Q: The target is a pyridoxamine 5'-phosphate oxidase family protein from Actinomycetota.

Target sequence: MIDADMRLIVEAAKLTFVATVRPDGSPSLSPKASARVYDDEHIAFMNIASPGTIENLTADPRIEMNTVDIFRRRGYRFTGTAAIHDRESPVYQWLHSWLLDLNGPGYPAHEAVLVHVDRVQPIMSPAYAFGGGDETALVAEWSKKYQAGQSEMEKM

Starting minibinder: SFVDGMSKDEKREWMIEIDMAYRFNGLPKEIAIEMLSQFGKLAAGIVEAIKNDDHEALKEFHKQLLAS

The predicted pose of the binder on its target:
């Protein structure tokens, strides 16, 4: 289900946005810097500071994840169900060891969330349909735009 | 803006994850600055530290976010 391009995009996006259902039925959205492909059917992320996400998933395991590369202007929507894993699980230890390599010992990591992916849908900029679909040109264009935006922020 | 409807706890959560994506996962500097700047005065110190490559200040701000 999860192929090489999906792995590339999950790593390139640096942030994945997860949608969960609150007890009152309303949607909740949370960003995740730790989303990584665990295997060809699963994506995992770590709970560092999102107790609301854990509460939602404990009551209703339905989850949707948007992973978009803002340079390539494309990504994926992953739909599935989540399971909460404690510190003794292989998934937690796998994800925690990756975080330790980046963050050092003692970094707070409460639970791992393992998502079984049931459905994947591409997310594409209209530029791919109307602009000729040149990914290299989009990356170059948006790299410039983000630098120009930074310059305008500095003048404020 | 996308942050206007967020609670203080939601803003803290987003700032922690964006900072982590920058410092540890390789989110580009210019993107991190753009995203964090949306949080206004709450993120002003973090944004300035990123601009100046002040790693010690960034580490301290991250600890403060985690502790709050």
């Amino acid at each position: 289900m999860i192929d090489a391009d999906m792995r590339l995009i999950v790593e390139a996006a640096k942030l994945t946005f997860v949608a969960t259902v609150r007890p009152d039925g309303s949607p909740s959205l949370s960003p995740k810097a730790s989303a990584r492909v665990y295997d060809d059917e699963h994506i995992a992320f770590m709970n560092i500071a999102s107790p609301g996400t854990i509460e939602n998933l404990t009551a209703d395991p339905r989850i949707e994840m948007n992973t978009v590369d803002i340079f390539r202007r494309r990504g994926y929507r992953f739909t599935g169900t989540a399971a909460i894993h404690d510190r003794e699980s292989p998934v937690y230890q796998w994800l925690h060891s990756w975080l330790l390599d980046l963050n050092g010992p003692g970094y707070p990591a409460h639970e791992a969330v393992l998502v079984h992916v049931d459905r994947v849908q591409p997310i594409m900029s209209p530029a791919y349909a109307f602009g000729g679909g040149d990914e290299t040109a989009l990356v170059a264009e948006w790299s410039k735009k983000y630098q120009a935006g930074q310059s305008e922020m500095e003048k404020m | 803006s996308f942050v206007d409807g967020m609670s203080k706890d939601e803003k803290r959560e987003w700032m922690i994850e964006i900072d982590m994506a920058y410092r540890f996962n390789g989110l580009p500097k210019e993107i991190a600055i753009e995203m964090l700047s949306q949080f206004g005065k709450l993120a002003a110190g973090i944004v300035e530290a990123i601009k100046n490559d002040d790693h010690e200040a960034l580490k301290e701000f991250h600890k403060q976010l985690l502790a709050s």

A: All structures and binding changes here are computed predictions, not measurements.

Q: The first trial pairs E13Y with E17V in the binder's first helix. Glu13 hydrogen-bonds to the target's Ser30 and Ser50 and forms a salt bridge with its Lys32, while Glu17 meets target Pro31 and bonds to the Ala33 backbone. What is the verdict?

A: Unfavourable: predicted binding drops sharply. The variant cannot be placed reliably, so its contacts are unknown. Losing both carboxylates probably costs their polar bonds, but neither mutation can be singled out. The starting design remains the baseline.

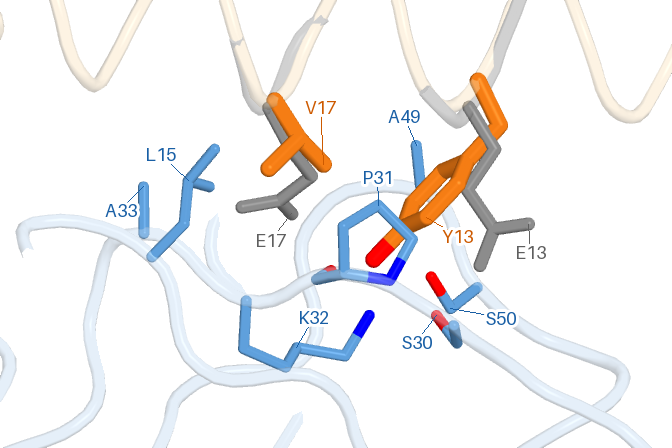
E13Y and E17V overlaid on the earlier pose near target Ser30, Lys32 and Ala33, with old side chains gray, new ones orange and target residues blue. Throughout, dashed lines are the polar contacts of just the one model drawn; the discussion ignores those that don't recur across predictions.

Q: Binder Ala21, in the same helix, rests against target Leu15. Is A21F a neutral change?

A: No, it is predicted to be very detrimental, and no dependable binding arrangement emerges. A phenyl ring probably needs more room than this spot offers.

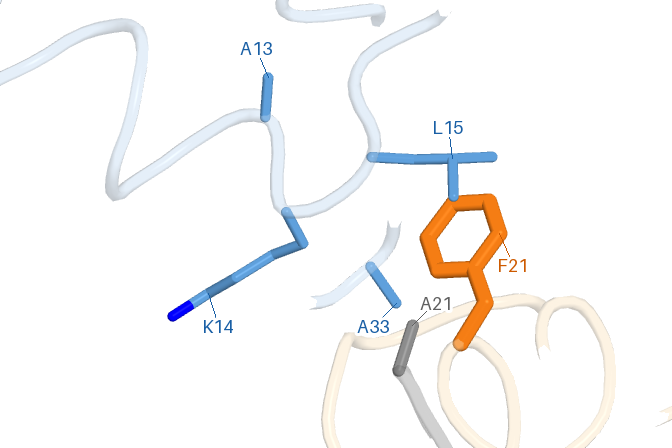
A21F beside target Ala13, Lys14, Leu15 and Ala33.

Q: Binder Asn25 ends that helix, touching target Trp98 and making backbone-mediated hydrogen bonds with Lys14 and Ala33. How would you sort N25K: stronger binder, weaker binder or no change?

A: A much stronger binder in the prediction, and the new baseline. Lys25 keeps the backbone bond to target Lys14 and lies against both that residue and Trp98, which may suit its longer hydrocarbon stem. Binder Pro28 also gains target Ile70 and Tyr146, though the second helix loses some packing.

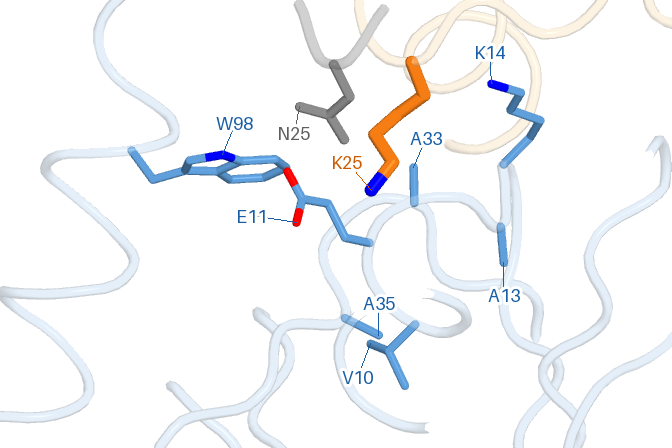
N25K among target Ala13, Lys14, Ala33 and Trp98.

Q: Binder Glu13 now touches target Ala49 as well as Ser30, Lys32 and Ser50. Does E13H weaken or strengthen binding?

A: Neither; modelled binding is steady, and the baseline stays. Histidine hydrogen-bonds to target Ser30, Lys32 and the Pro31 backbone, perhaps making up for the lost salt bridge.

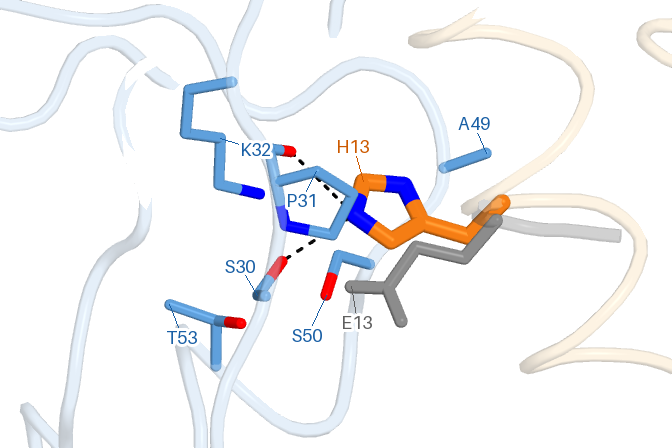
E13H with target Ser30, Pro31, Lys32 and Ser50.

Q: Leu27, in the loop after the binder's first helix, leans on target Lys14. With L27I, would the complex be more or less stable?

A: Far less stable, by prediction. Isoleucine retains target Lys14 and adds Leu15, so the contacts don't explain the loss. Branching close to the backbone may suit this loop poorly.

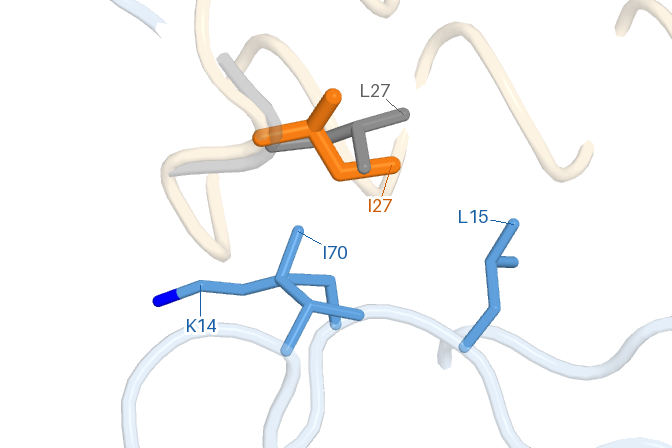
L27I near target Lys14, Leu15 and Ile70.

Q: Binder Glu17 contacts target Pro31 and Ala33 and here forms a salt bridge with Lys32, while binder Ala21 sits against target Lys14 and Leu15. What verdict would you give E17D with A21L?

A: Unfavourable; computed binding falls steeply, with no trustworthy placement. Aspartate may be too short to reach, or leucine too bulky to fit, but this trial cannot separate the two.

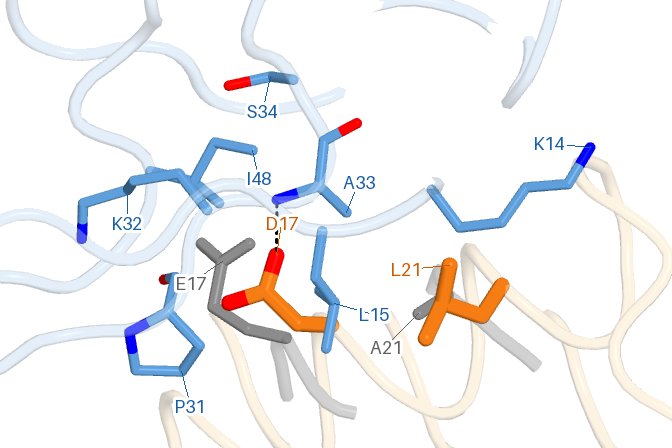
E17D and A21L with target Lys14, Leu15, Pro31, Lys32 and Ala33.

Q: Glu30, in the binder's second helix, lies against target Gly149 and Met153. Is E30L neutral for binding?

A: No, it is predicted to be beneficial, and it joins the baseline. Leu30 keeps both contacts and adds target Tyr146, while binder Met35 regains target Leu15. This largely nonpolar face of a target helix probably suits leucine better than a charged group.

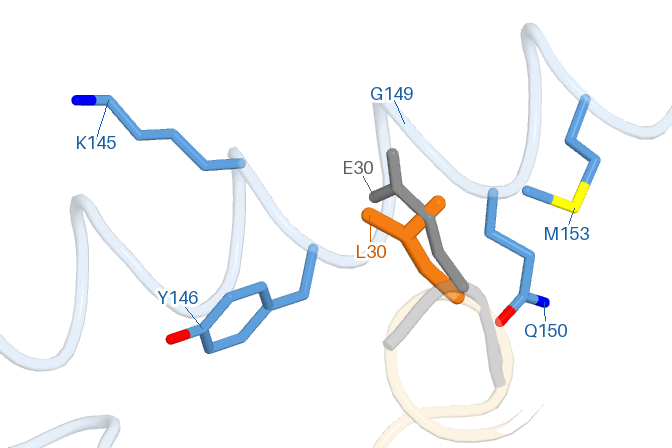
E30L against target Tyr146, Gly149 and Met153.

Q: E13D shortens the binder side chain that bonds to target Ser30, Ser50 and Lys32. Stronger binder, weaker binder or no change?

A: No change is predicted, so Glu13 stays. Aspartate makes the same hydrogen bonds and salt bridge, suggesting that either length of acid can reach.

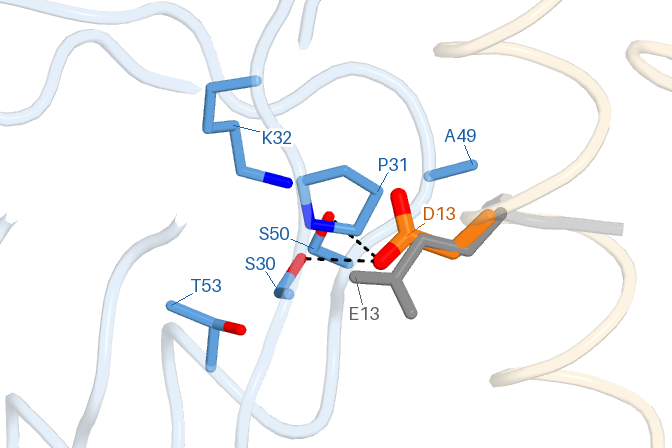
E13D with target Ser30, Lys32 and Ser50.

Q: The next trial combines E13D, at that same polar site, with Q38H. Binder Gln38, in the second helix, has no consistent target contact. Does the pair weaken or strengthen binding?

A: Neither; expected binding holds level, and the pair is not kept. Asp13 preserves the polar bonds, and His38 finds no lasting partner on the target.

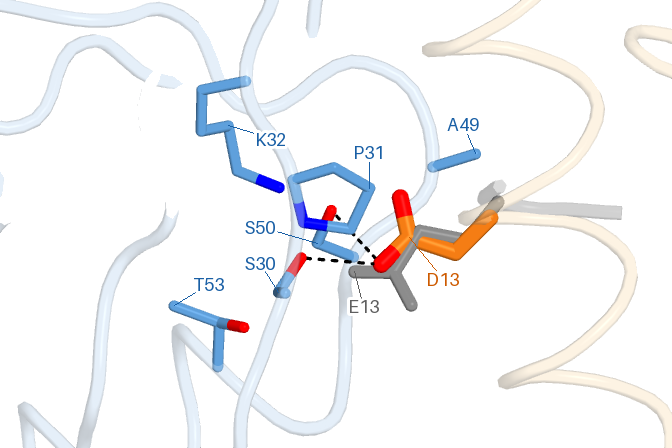
E13D, from the pairing with Q38H, near target Ser30, Lys32 and Ser50.

Q: Binder Glu10, in the first helix, forms a salt bridge with target Arg22. Binder Lys25 touches target Lys14 and Trp98 and now bonds to the Ala33 backbone. Would E10W with K25W make the complex more or less stable?

A: Much less stable in the model. Trp10 trades the salt bridge for contact with target Gly52, and Trp25 extends its packing to target Ala33 and Leu102. The lost charge pair or crowding by a large ring could be responsible; either way, the added contacts don't rescue the design.

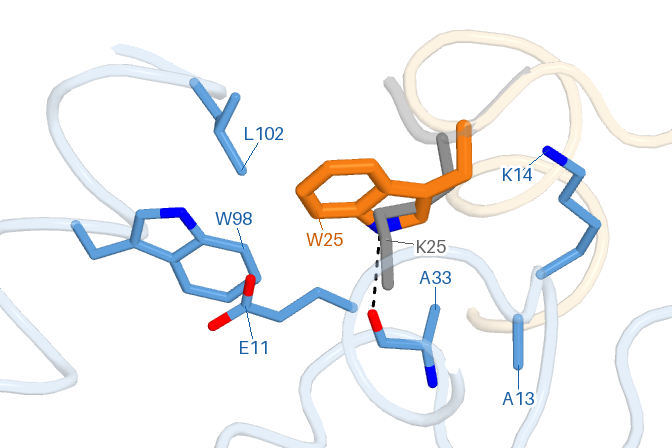
K25W among target Lys14, Ala33, Trp98 and Leu102.

Q: Back at binder Leu27, which rests on target Lys14, what is the verdict on L27F?

A: Unfavourable; predicted binding goes down. The ring also reaches target Leu15, but binder Met35 loses that partner, and binder Met20 shifts from target Tyr107 to Trp98 and Leu99. Taken with L27I, this suggests that leucine's shape matters beyond its being hydrophobic.

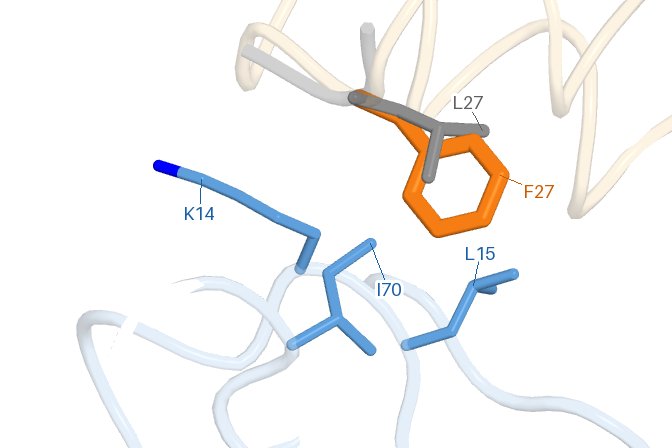
L27F near target Lys14, Leu15 and Ile70.

Q: Phe24, in the binder's first helix, covers target Leu102 and Asn103. Is F24I a neutral change?

A: Yes, neutral as modelled, so Phe24 stays. Isoleucine touches the same pair, and binder Arg23 gains a hydrogen bond to target Asn103. An aromatic ring seems unnecessary here.

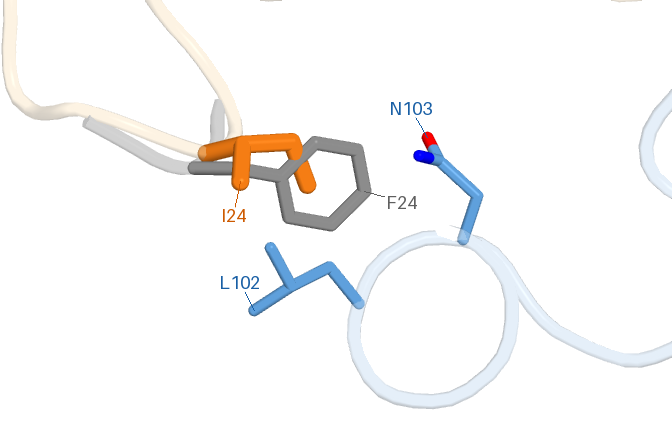
F24I beside target Leu102 and Asn103.

Q: Now E13D comes with G26Y. Binder Glu13 holds target Ser30, Lys32 and Ser50, while Gly26, in the binder's loop, only grazes target Lys14. Which bin: stronger, weaker or unchanged?

A: Weaker, by prediction. Asp13 keeps its bonds, and Tyr26 packs against target Lys14 and makes a backbone bond to it, while binder Ala21 and Lys25 lose their hold there. Since E13D alone is neutral, G26Y is the likely cause, perhaps because the turn needs glycine's flexibility.

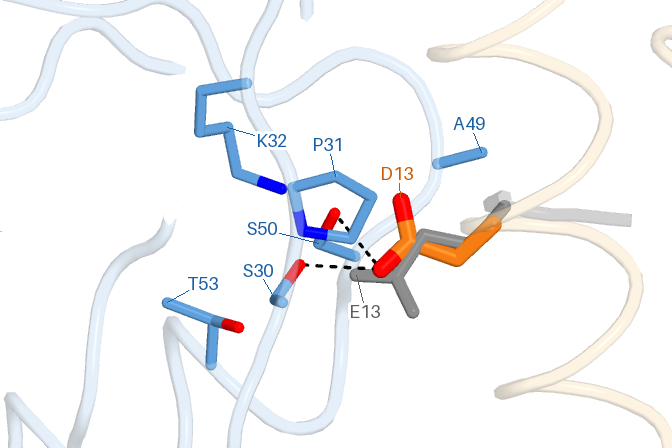
E13D, from the pairing with G26Y, near target Ser30, Lys32 and Ser50.

Q: Arg12, in the binder's first helix, just brushes target Ala49. Does R12K weaken or strengthen binding?

A: Neither; computed binding is steady, and Arg12 remains. Lysine keeps the charge and the same marginal contact, so the target probably sees little difference.

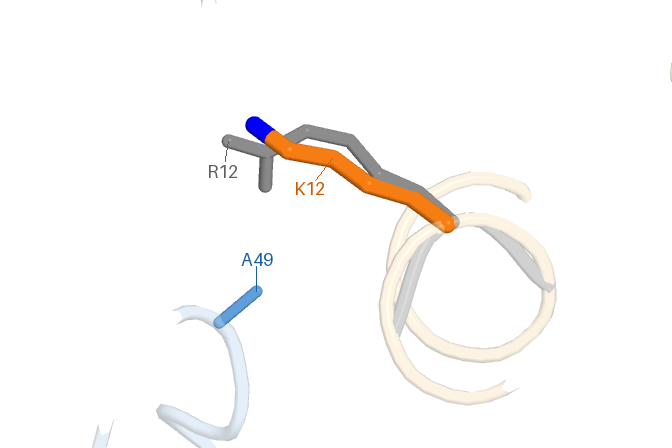
R12K near target Ala49.

Q: Suppose E13D goes in with D19L. Binder Glu13 has its usual target partners, Ser30, Lys32 and Ser50, and Asp19, in the same helix, has no regular ones. Is the complex more or less stable?

A: More stable in the prediction, and both mutations enter the baseline. Asp13 keeps the polar bonds, and Leu19 makes no steady target contact. Binder Trp14 gains a bond to the backbone of target Leu29, binder Met20 trades target Ile48 for Ser34 and Trp98, and binder Lys25 stops packing against target Lys14. E13D alone is neutral, which points to D19L, possibly acting indirectly by stabilizing or repositioning the helix.

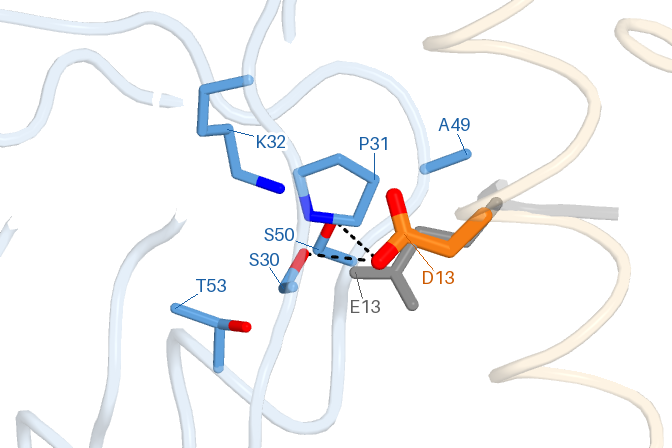
E13D, from the pairing with D19L, near target Ser30, Lys32 and Ser50.

Q: Ile31, in the binder's second helix, presses on target Tyr146. What verdict does I31V get?

A: Neutral; predicted binding is flat, and Ile31 stays. Valine touches target Tyr146 and Ile70, so a slightly smaller hydrophobic residue appears to serve equally well.

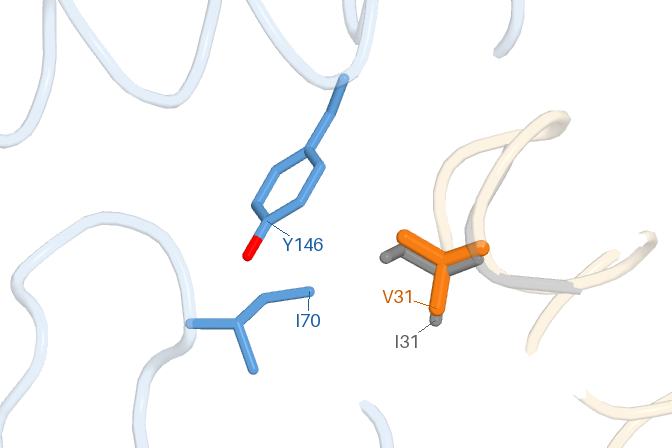
I31V with target Ile70 and Tyr146.

Q: Binder Lys29, in that helix too, lies against target Gln150, bonds to it through the backbone and forms a salt bridge with target Glu154. Is K29L neutral?

A: Yes, according to the model, and the baseline is unchanged. Leucine gives up both polar interactions and rests on target Gln150 and Met153, so nonpolar packing may offset the loss.

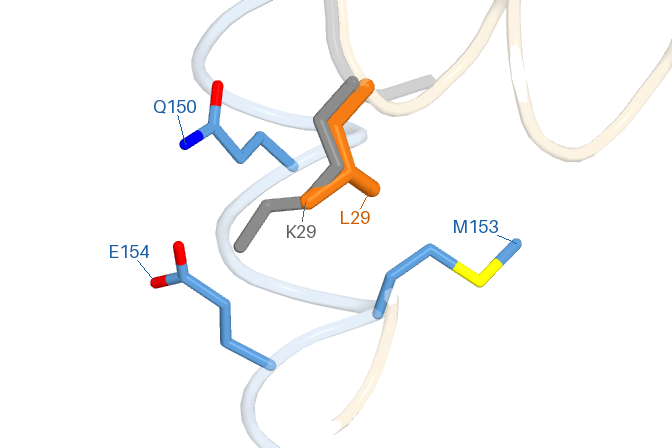
K29L beside target Gln150, Met153 and Glu154.

Q: Binder Glu17 sits against target Pro31 and Lys32 and hydrogen-bonds to the Ala33 backbone. Does E17L weaken or strengthen binding?

A: It greatly weakens predicted binding, leaving no reliable pose, so Glu17 stays. Leucine's side chain cannot accept a hydrogen bond. A need for both glutamate's reach and its carboxylate would also fit the paired trials with valine and aspartate.

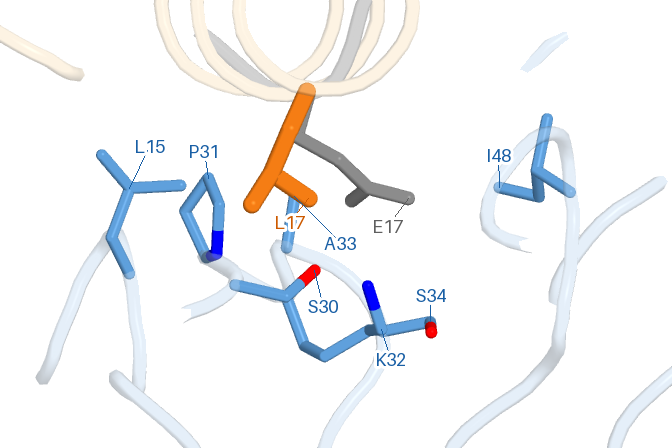
E17L overlaid on the earlier pose near target Pro31, Lys32 and Ala33.

Q: Which design comes out best overall?

A: The one carrying E13D, D19L, N25K and E30L. It is predicted to bind far better than the start, with a confidently modelled interface.

Its sequence: SFVDGMSKDEKRDWMIEILMAYRFKGLPKLIAIEMLSQFGKLAAGIVEAIKNDDHEALKEFHKQLLAS

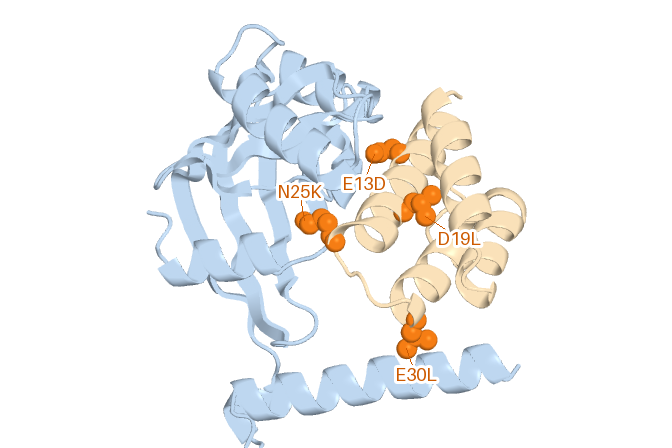
The whole final complex, with the target pale blue, the binder pale orange and side chains that differ from the start as orange spheres.

Q: What does this target want from a binder?

A: The predictions favor a first helix that offers polar partners to the target's Ser30 to Ala33 stretch. That means glutamate at binder position 17, reaching the target's Ala33 backbone, and a hydrogen-bonding residue at 13, where glutamate, aspartate and histidine fare alike. Binder Glu10 pairs with target Arg22, while binder Trp14 and Met20 supply packing, though neither is varied.

Further along the binder, they favor a small alanine at 21, lysine at 25, glycine at 26 and leucine at 27, all around target Lys14. Leucine is preferred to an acid at 30, facing the target helix around Gly149, and apparently at 19, outside direct contact. Positions 12, 24, 29, 31 and 38 tolerate the replacements tried.

The predictions argue against replacing Glu17, adding bulk at 21 or 26, swapping Leu27 for isoleucine or phenylalanine, and placing tryptophans at 10 and 25 together. Around the binder's loop, fit appears to matter more than extra contact.